User: A tryptophan sits near the N-terminus of my target, Peptidase A2A from Microcystis. How does this nanobody meet it and the surrounding surface?

Target: MWVIPVTVEFNDNRRTVNVLLDTGSQVTVFHPDLLDFLDLPTSQSSARGSGVTGSSWYRTARLDRLEIGSILFSETEVFFGSLPGVFSKYYIDGILGGDILKELKVIIDYPQKTLKLEKLFISL

Starting nanobody: QVQLQESGGGLVQPGGSLRLSCAASGDISRIYAMGWYRQAPGHQRELVAVKFEGGPPFYTESVKGRFTISRDNARKMVYLQMNSLKPEDTAVYYCNAKAEDSSGNSLDVYLYWGQGTQVTVSS

Co-folded model of the target and the binder:
């Protein structure tokens, strides 16, 4: 299980949280506690299909920034909702899913115990 | 590179206590998490406790209230205080560190492990 630090920002509110890299999830989801910390305005959204344990209604919000190390994503829509019960027993604040990971080259070297994330295009 | 060295393991009776220590050396400024895992013979290595920068510690359910992870930033040390030890706590305990290195448009993540220290809880 790869848990990495991700920094999120809305207005002047900025926080680094720990997220699970999950190639099996189609969406990026954070624990709802982050909504209050960032003072994020939210909108209702339909439940996404499975990819997170069971079906759930997720709220969405637009972050000003999402940073994975020095990799920057601007004005990024992400989801907020309860993490699956198996993940609530782990030390994670969210799941980094395919909506973000599709923008990255992801290399896992199991023998060397390394993970590399690389953005293939520099955003203008 | 980061090197991890555990110490403090040993033999103890049920109900006893031990304090494990892990010293980190090398390129330690990029460590964002340190923790303890354990492995009993014939079992998979399991998480015991982890402490991320800036967050509260996490403990696996079977050790909550008995074990305490703490960190001495000045000495670059992490500790596991193990109280009320039970025979089922018998295992090799491994220190683990997670480090990151970021530049340009990339992030590299590295996992480091110590050699392990044996803890045996037996009458």
């Amino acid at each position: 299980m790869w848990v990495i630090p991700v920094t999120v920002e809305f207005n002047d509110n900025r926080r680094t949280v720990n997220v699970l890299l999950d190639t099996g999830s189609q969406v990026t989801v954070f624990h709802p506690d982050l909504l209050d910390f960032l003072d994020l305005p939210t909108s209702q959204s339909s439940a996404r299909g499975s990819g997170v344990t069971g079906s759930s209604w997720y709220r969405t919000a637009r972050l000003d920034r999402l940073e994975i190390g020095s990799i920057l994503f601007s004005e990024t829509e992400v989801f907020f909702g309860s993490l699956p019960g198996v993940f609530s027993k782990y030390y994670i604040d969210g799941i980094l899913g395919g909506d973000i990971l599709k923008e990255l080259k992801v290399i896992i070297d199991y023998p060397q115990k390394t993970l590399k994330l690389e953005k293939l295009f520099i955003s203008l | 590179q980061v090197q991890l060295q555990e110490s403090g393991g040993g033999l103890v009776q049920p109900g006893g206590s031990l304090r494990l220590s892990c010293a980190a050396s090398g390129d330690i400024s990029r460590i964002y998490a340190m923790g303890w895992y354990r492995q009993a013979p014939g079992h998979q290595r399991e998480l015991v406790a982890v402490k991320f920068e800036g967050g509260p510690p996490f403990y696996t359910e079977s050790v909550k209230g008995r074990f305490t992870i703490s960190r001495d930033n000045a000495r670059k040390m992490v500790y596991l205080q193990m109280n009320s030890l039970k025979p089922e706590d018998t295992a090799v305990y491994y220190c683990n560190a997670k480090a990151e290195d970021s530049s340009g448009n990339s992030l590299d993540v590295y996992l480091y492990w110590g050699q392990g220290t044996q803890v045996t809880v037996s009458s």

Model: The nanobody's CDR3 pairs backbone to backbone with the target strand from Lys113 to Lys119, and its Val109 and Leu111 rest on that tryptophan, Trp2. Its CDR2 reaches target Tyr91. Numbering is sequential along each chain. All structures and binding effects here are computed, not measured.

User: In CDR3, Leu107 touches target Ile68 and Leu117, and Val109 touches Trp2 and Leu115. How would affinity compare with L107T+V109L?

Model: Predicted affinity is far lower, and no reliable pose emerges. Polar threonine may suit its greasy surroundings poorly, or leucine may crowd the strand.

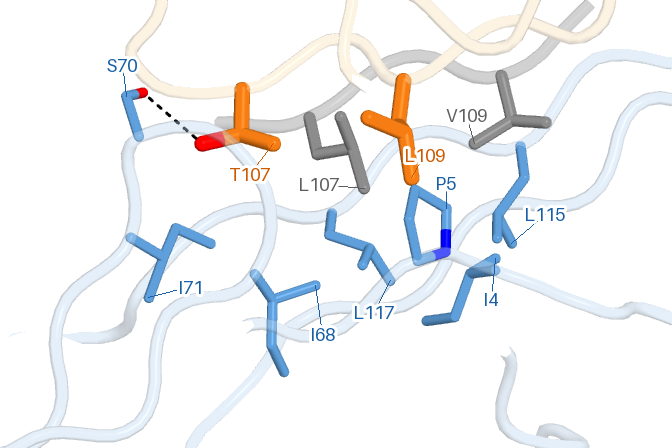
L107T+V109L near target Ile68, Leu115 and Leu117, with old side chains gray, new ones orange and target residues blue. Each close-up shows one of several predicted models, with close polar atoms joined by dashes; the description keeps to bonds found in a majority of the models.

User: CDR3's Asn105 lies against target Lys119. What is the verdict on N105T+L107V?

Model: Neutral; predicted binding is flat. Val107 shifts to target Gly69 and Ile71. Both positions keep their backbone hydrogen bonds, which may explain the tolerance.

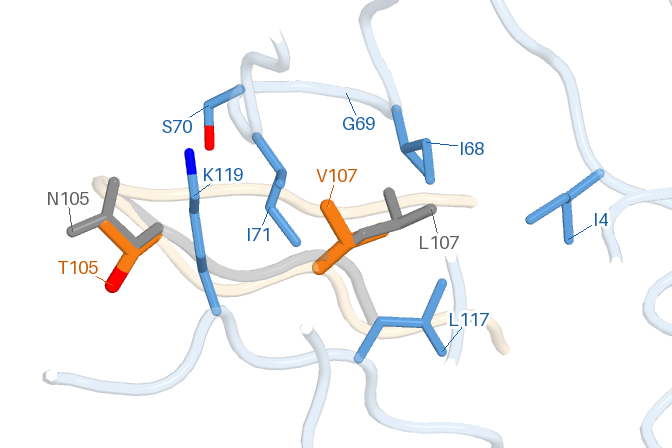
N105T+L107V near target Gly69, Ile71 and Lys119.

User: CDR2's Gly54 has no steady contact, and CDR3's Asp108 leans on target Lys116. Does G54N+D108T diminish binding?

Model: No, predicted binding is enhanced, and this design becomes the parent sequence. Asn54's backbone hydrogen-bonds to target Asn18, while Thr108 only grazes the strand. The new bond may help, though neither change is isolated.

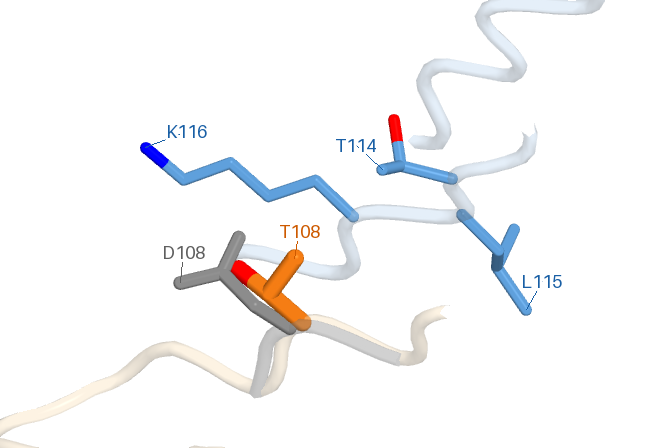
D108T beside target Thr114, Leu115 and Lys116.

User: Asn105 bonds to target Lys119's backbone, and Thr108 makes little contact. How does N105G+T108I compare?

Model: Modelled affinity is lower. Ile108 meets target Lys116, but Gly105 trades Lys119 for Ser70, which loses bonds to binder Ser102 and Gly104. Glycine may loosen the end of the strand pairing.

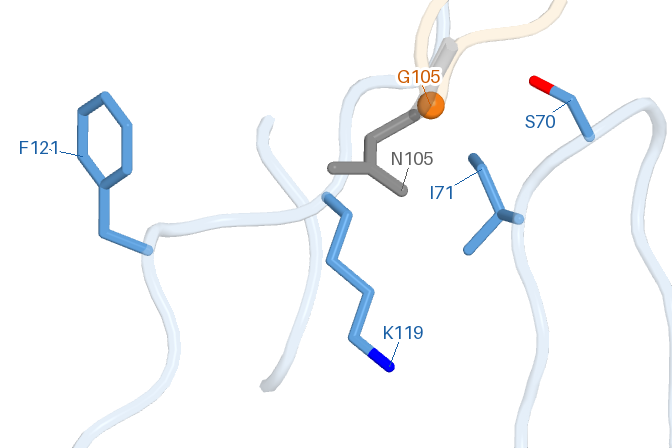
N105G near target Ser70 and Lys119.

User: In CDR3, Gly104 bonds to target Ser70 and Ser106 touches Glu118. Your verdict on G104Q+S106L?

Model: Neutral, by prediction. Leu106 still touches Glu118. Gln104 loses the Ser70 bond, but binder Asn105 picks one up, perhaps compensating.

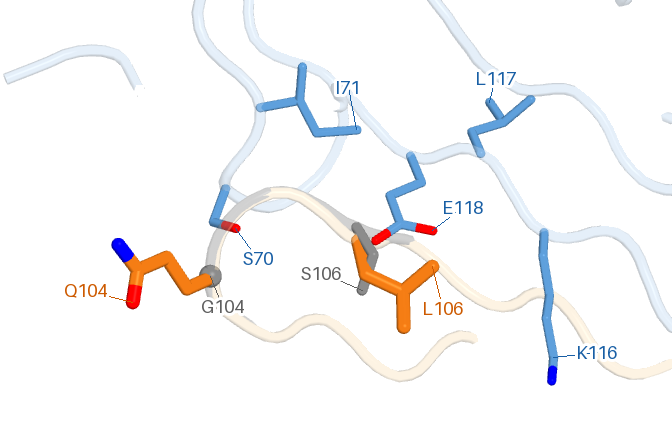
G104Q+S106L near target Ser70 and Glu118.

User: Leu107 holds target Leu117's backbone, while Leu111 touches Trp2 and bonds to Lys113. Is binding diminished with L107F+L111I?

Model: No, it is expected to stay about level. Ile111 keeps both contacts. Phe107 spreads over target Ile4, Pro5, Ile68, Gly69, Ile71 and Leu117, so a ring fits, though the added contact brings no evident gain.

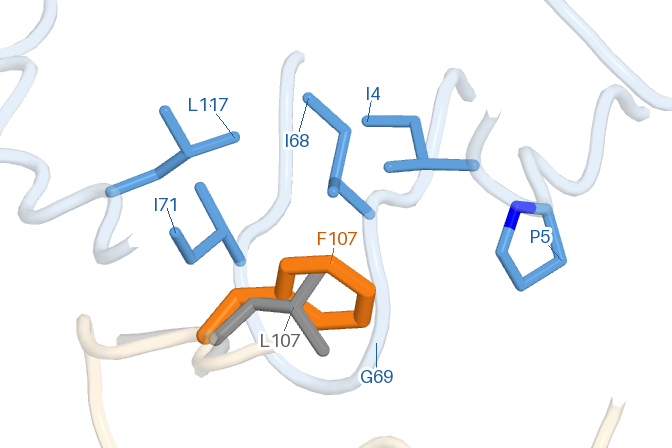
L107F among target Ile4, Ile68, Ile71 and Leu117.

User: CDR1's Tyr32 bonds to target Val3's backbone and covers Ile4 and Pro5. CDR2's Phe58 lies on Lys89, Tyr90 and Tyr91. What would Y32G+F58I do to affinity?

Model: Predicted affinity falls sharply. Gly32 has no steady contact, and Ile58 keeps only Tyr91. Removing both rings probably weakens two separate footholds.

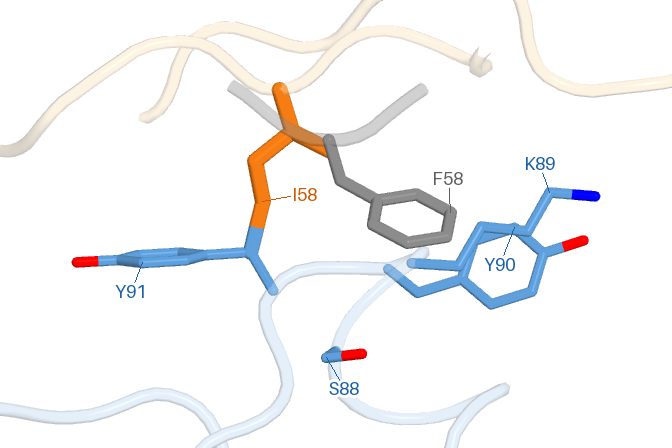
F58I beside target Lys89, Tyr90 and Tyr91.

User: Back to Leu107, bonded to target Leu117, and Thr108, skimming the strand. How do you judge L107Y+T108I?

Model: Favourable; predicted binding rises, making this the parent sequence. Tyr107 keeps the backbone bond and contacts target Ile4, Ile68, Gly69, Ile71 and Leu117. Ile108 rests on Thr114 and Lys116. Fuller packing may explain it, but the credit belongs to the pair.

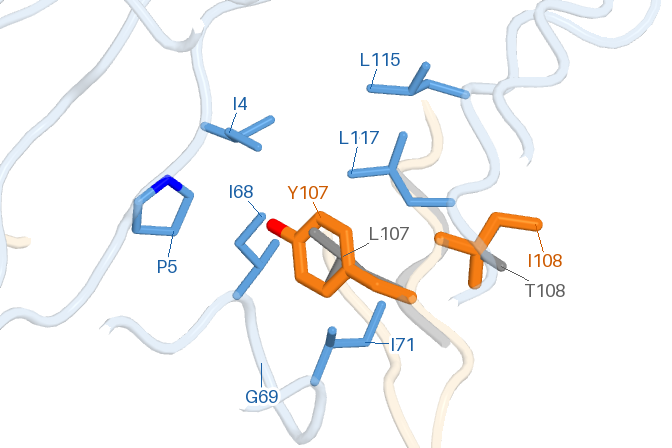
L107Y+T108I near target Ile4, Ile68, Ile71 and Leu117.

User: Phe58 covers target Lys89 to Tyr91, and Ile108 touches Thr114 and Lys116. Does F58Y+I108Y weaken binding?

Model: No, modelled binding is roughly unchanged. Tyr58 gives up Tyr90 but hydrogen-bonds to Lys89's backbone, and Tyr108 keeps only Lys116. Gains and losses may cancel.

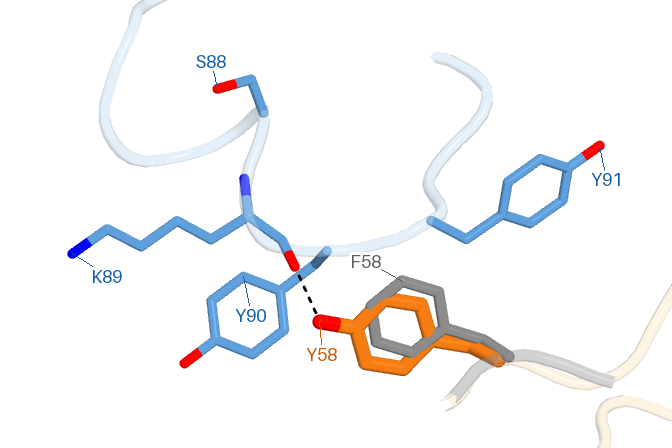
F58Y beside target Lys89, Tyr90 and Tyr91.

User: Tyr32 bonds to target Val3, while Ser106 only brushes Glu118 and nearby residues. How does Y32H+S106G compare?

Model: Expected affinity is much lower. Gly106 remains peripheral, and His32 keeps only target Pro5. Histidine probably cannot reach Val3 as tyrosine's hydroxyl can, though glycine's flexibility may also cost something.

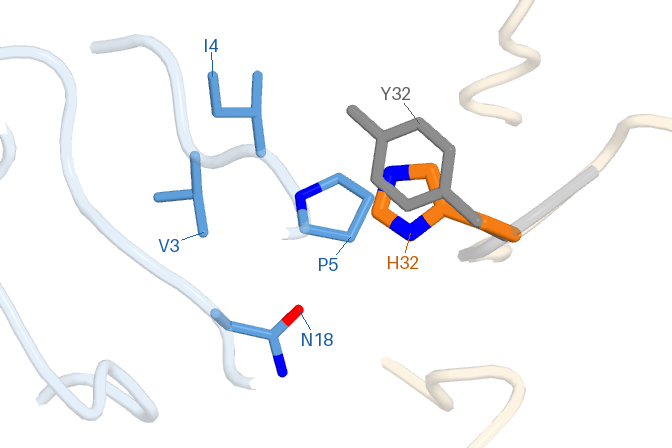
Y32H near target Val3, Ile4 and Pro5.

User: Asn54 touches target Thr16 and bonds to Asn18, and Tyr107 fills the hydrophobic patch around Ile68. What about N54L+Y107V?

Model: Unfavourable; predicted binding goes down. Leu54 preserves both contacts, whereas Val107 no longer packs against target Ile4, Gly69 or Leu117. That suggests the smaller side chain underfills the patch.

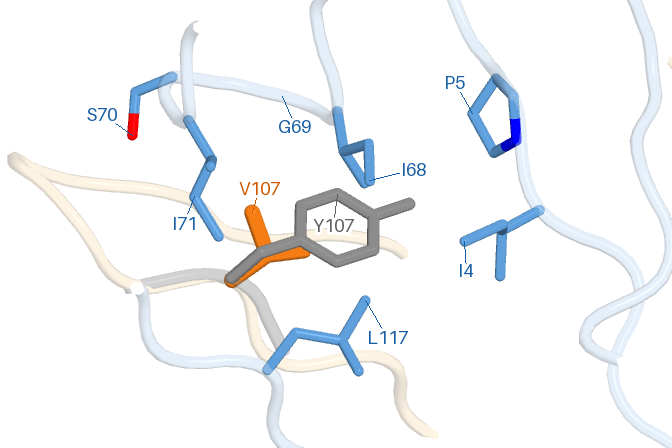
Y107V near target Ile4, Ile68 and Leu117.

User: CDR3's Lys98 grazes target Val3, and Asn105 bonds to Lys119 and touches Phe121. Is binding diminished with K98F+N105Q?

Model: Yes, greatly, in the prediction, and the pose changes. Phe98 lands on target Ile4, Pro5 and Ile68, while Gln105 loses steady contact. The new ring may compete for the patch that binder Tyr107 occupied.

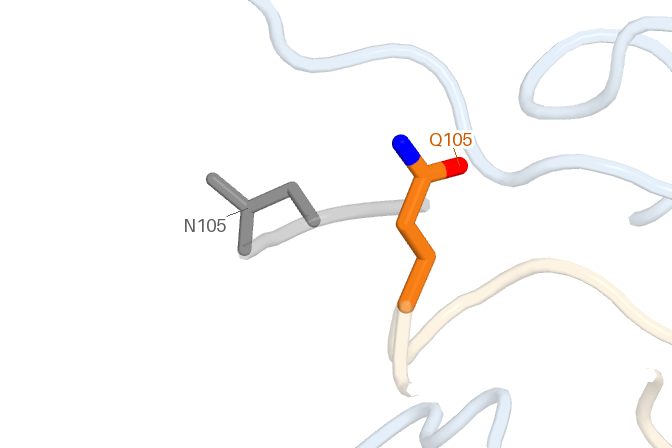
N105Q, with the parent binder overlaid on the variant's pose and no target residue near enough to draw.

User: Phe58 lies on target Lys89 to Tyr91, and Tyr107 on the Ile68 patch. Where would F58L+Y107F leave affinity?

Model: Lower, as modelled. Leu58 retains only Tyr91, while Phe107 keeps most contacts, exchanging target Ile71 for Pro5. Losing the ring at 58 is a plausible cause, but the missing hydroxyl at 107 could matter too.

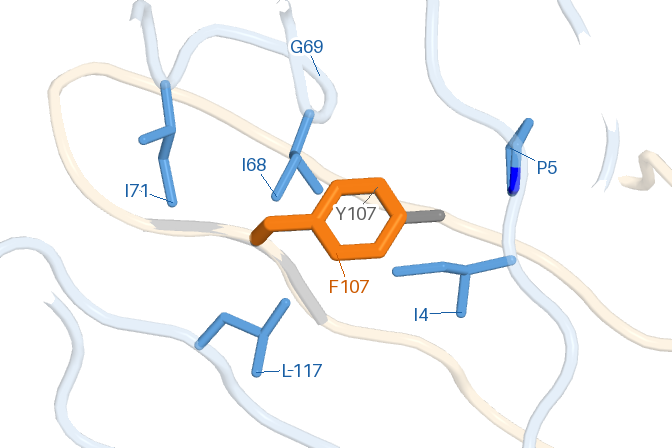
Y107F among target Ile4, Pro5, Ile68 and Ile71.

User: Tyr32 bonds to target Val3, and Asn54 to Asn18. What verdict would you give Y32L+N54L?

Model: Strongly unfavourable for predicted binding. Leu32 keeps only target Pro5, and Leu54 only Thr16. Binder Phe52 also leaves Val3 and Asn18, hinting that Tyr32 helps seat CDR2.

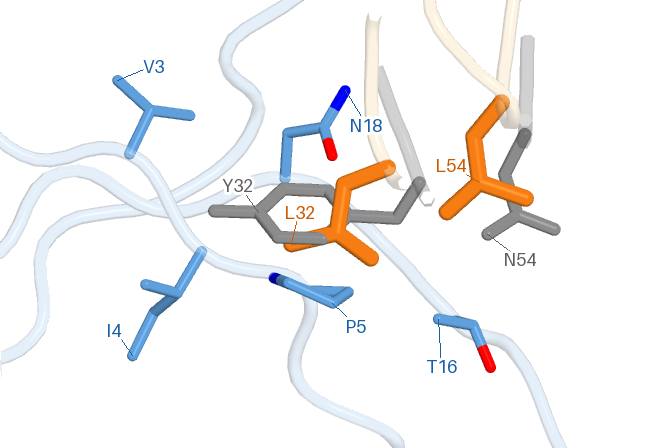
Y32L+N54L near target Val3, Pro5, Thr16 and Asn18.

User: With Tyr32 on target Val3 to Pro5 and Phe58 on Lys89 to Tyr91, does Y32D+F58Y diminish binding?

Model: Yes, predicted binding drops steeply. Asp32 scarcely reaches Pro5, Tyr58 touches Tyr90 and Tyr91, and binder Asn54 loses its contacts. Since an earlier design tolerates Tyr58, the short, charged aspartate is the likelier cause.

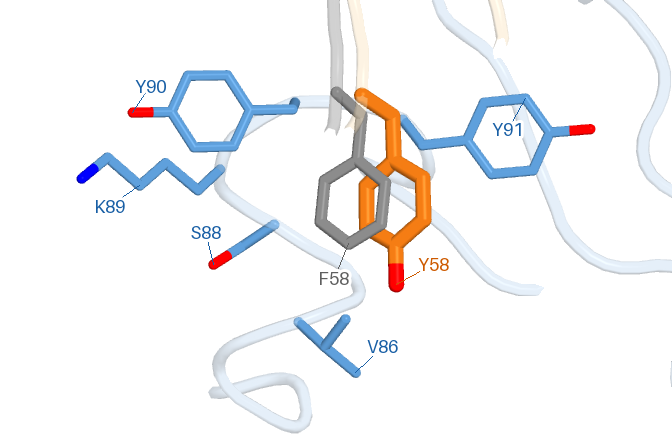
F58Y near target Lys89, Tyr90 and Tyr91.

User: CDR3's Glu100 grazes target Pro5, and Leu111 meets Trp2 and Lys113. How does E100T+L111I compare?

Model: Computed affinity is lower. Thr100 has no steady contact, and Ile111 keeps both partners. These small contact differences do not explain the decline.

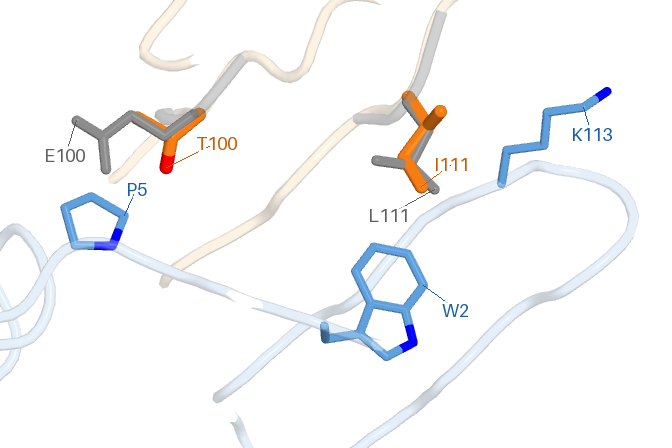
E100T+L111I near target Trp2, Pro5 and Lys113.

User: Which design is best overall?

Model: The one carrying G54N+L107Y+D108I relative to the start. Its predicted binding is far better, and its interface is modelled confidently.

Final nanobody: QVQLQESGGGLVQPGGSLRLSCAASGDISRIYAMGWYRQAPGHQRELVAVKFENGPPFYTESVKGRFTISRDNARKMVYLQMNSLKPEDTAVYYCNAKAEDSSGNSYIVYLYWGQGTQVTVSS

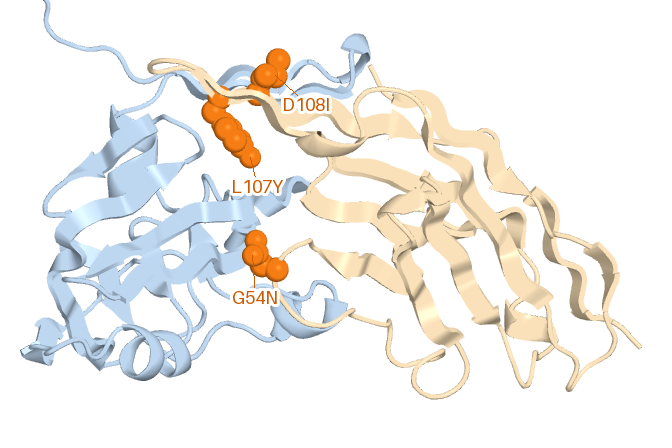
The final complex, with the target pale blue, the binder pale orange and side chains that differ from the start as orange spheres.

User: What does this target want from a binder?

Model: The predictions favor a CDR3 whose positions 105, 107, 109 and 111 pair with the backbone of target Lys119, Leu117, Leu115 and Lys113. They favor tyrosine at 107 over the Ile68 patch, alongside isoleucine at 108, with Val109 and Leu111 against target Trp2.

Elsewhere they favor Tyr32 bonding to target Val3, Asn54 near target Asn18, and phenylalanine or tyrosine at 58 against target Tyr91.

Avoid replacing Tyr32, since every design that does so fares far worse. Aliphatic residues at 58, glycine at 105, a ring at 98 and L107T+V109L also look risky. All these changes come in pairs, so their individual effects remain inferences.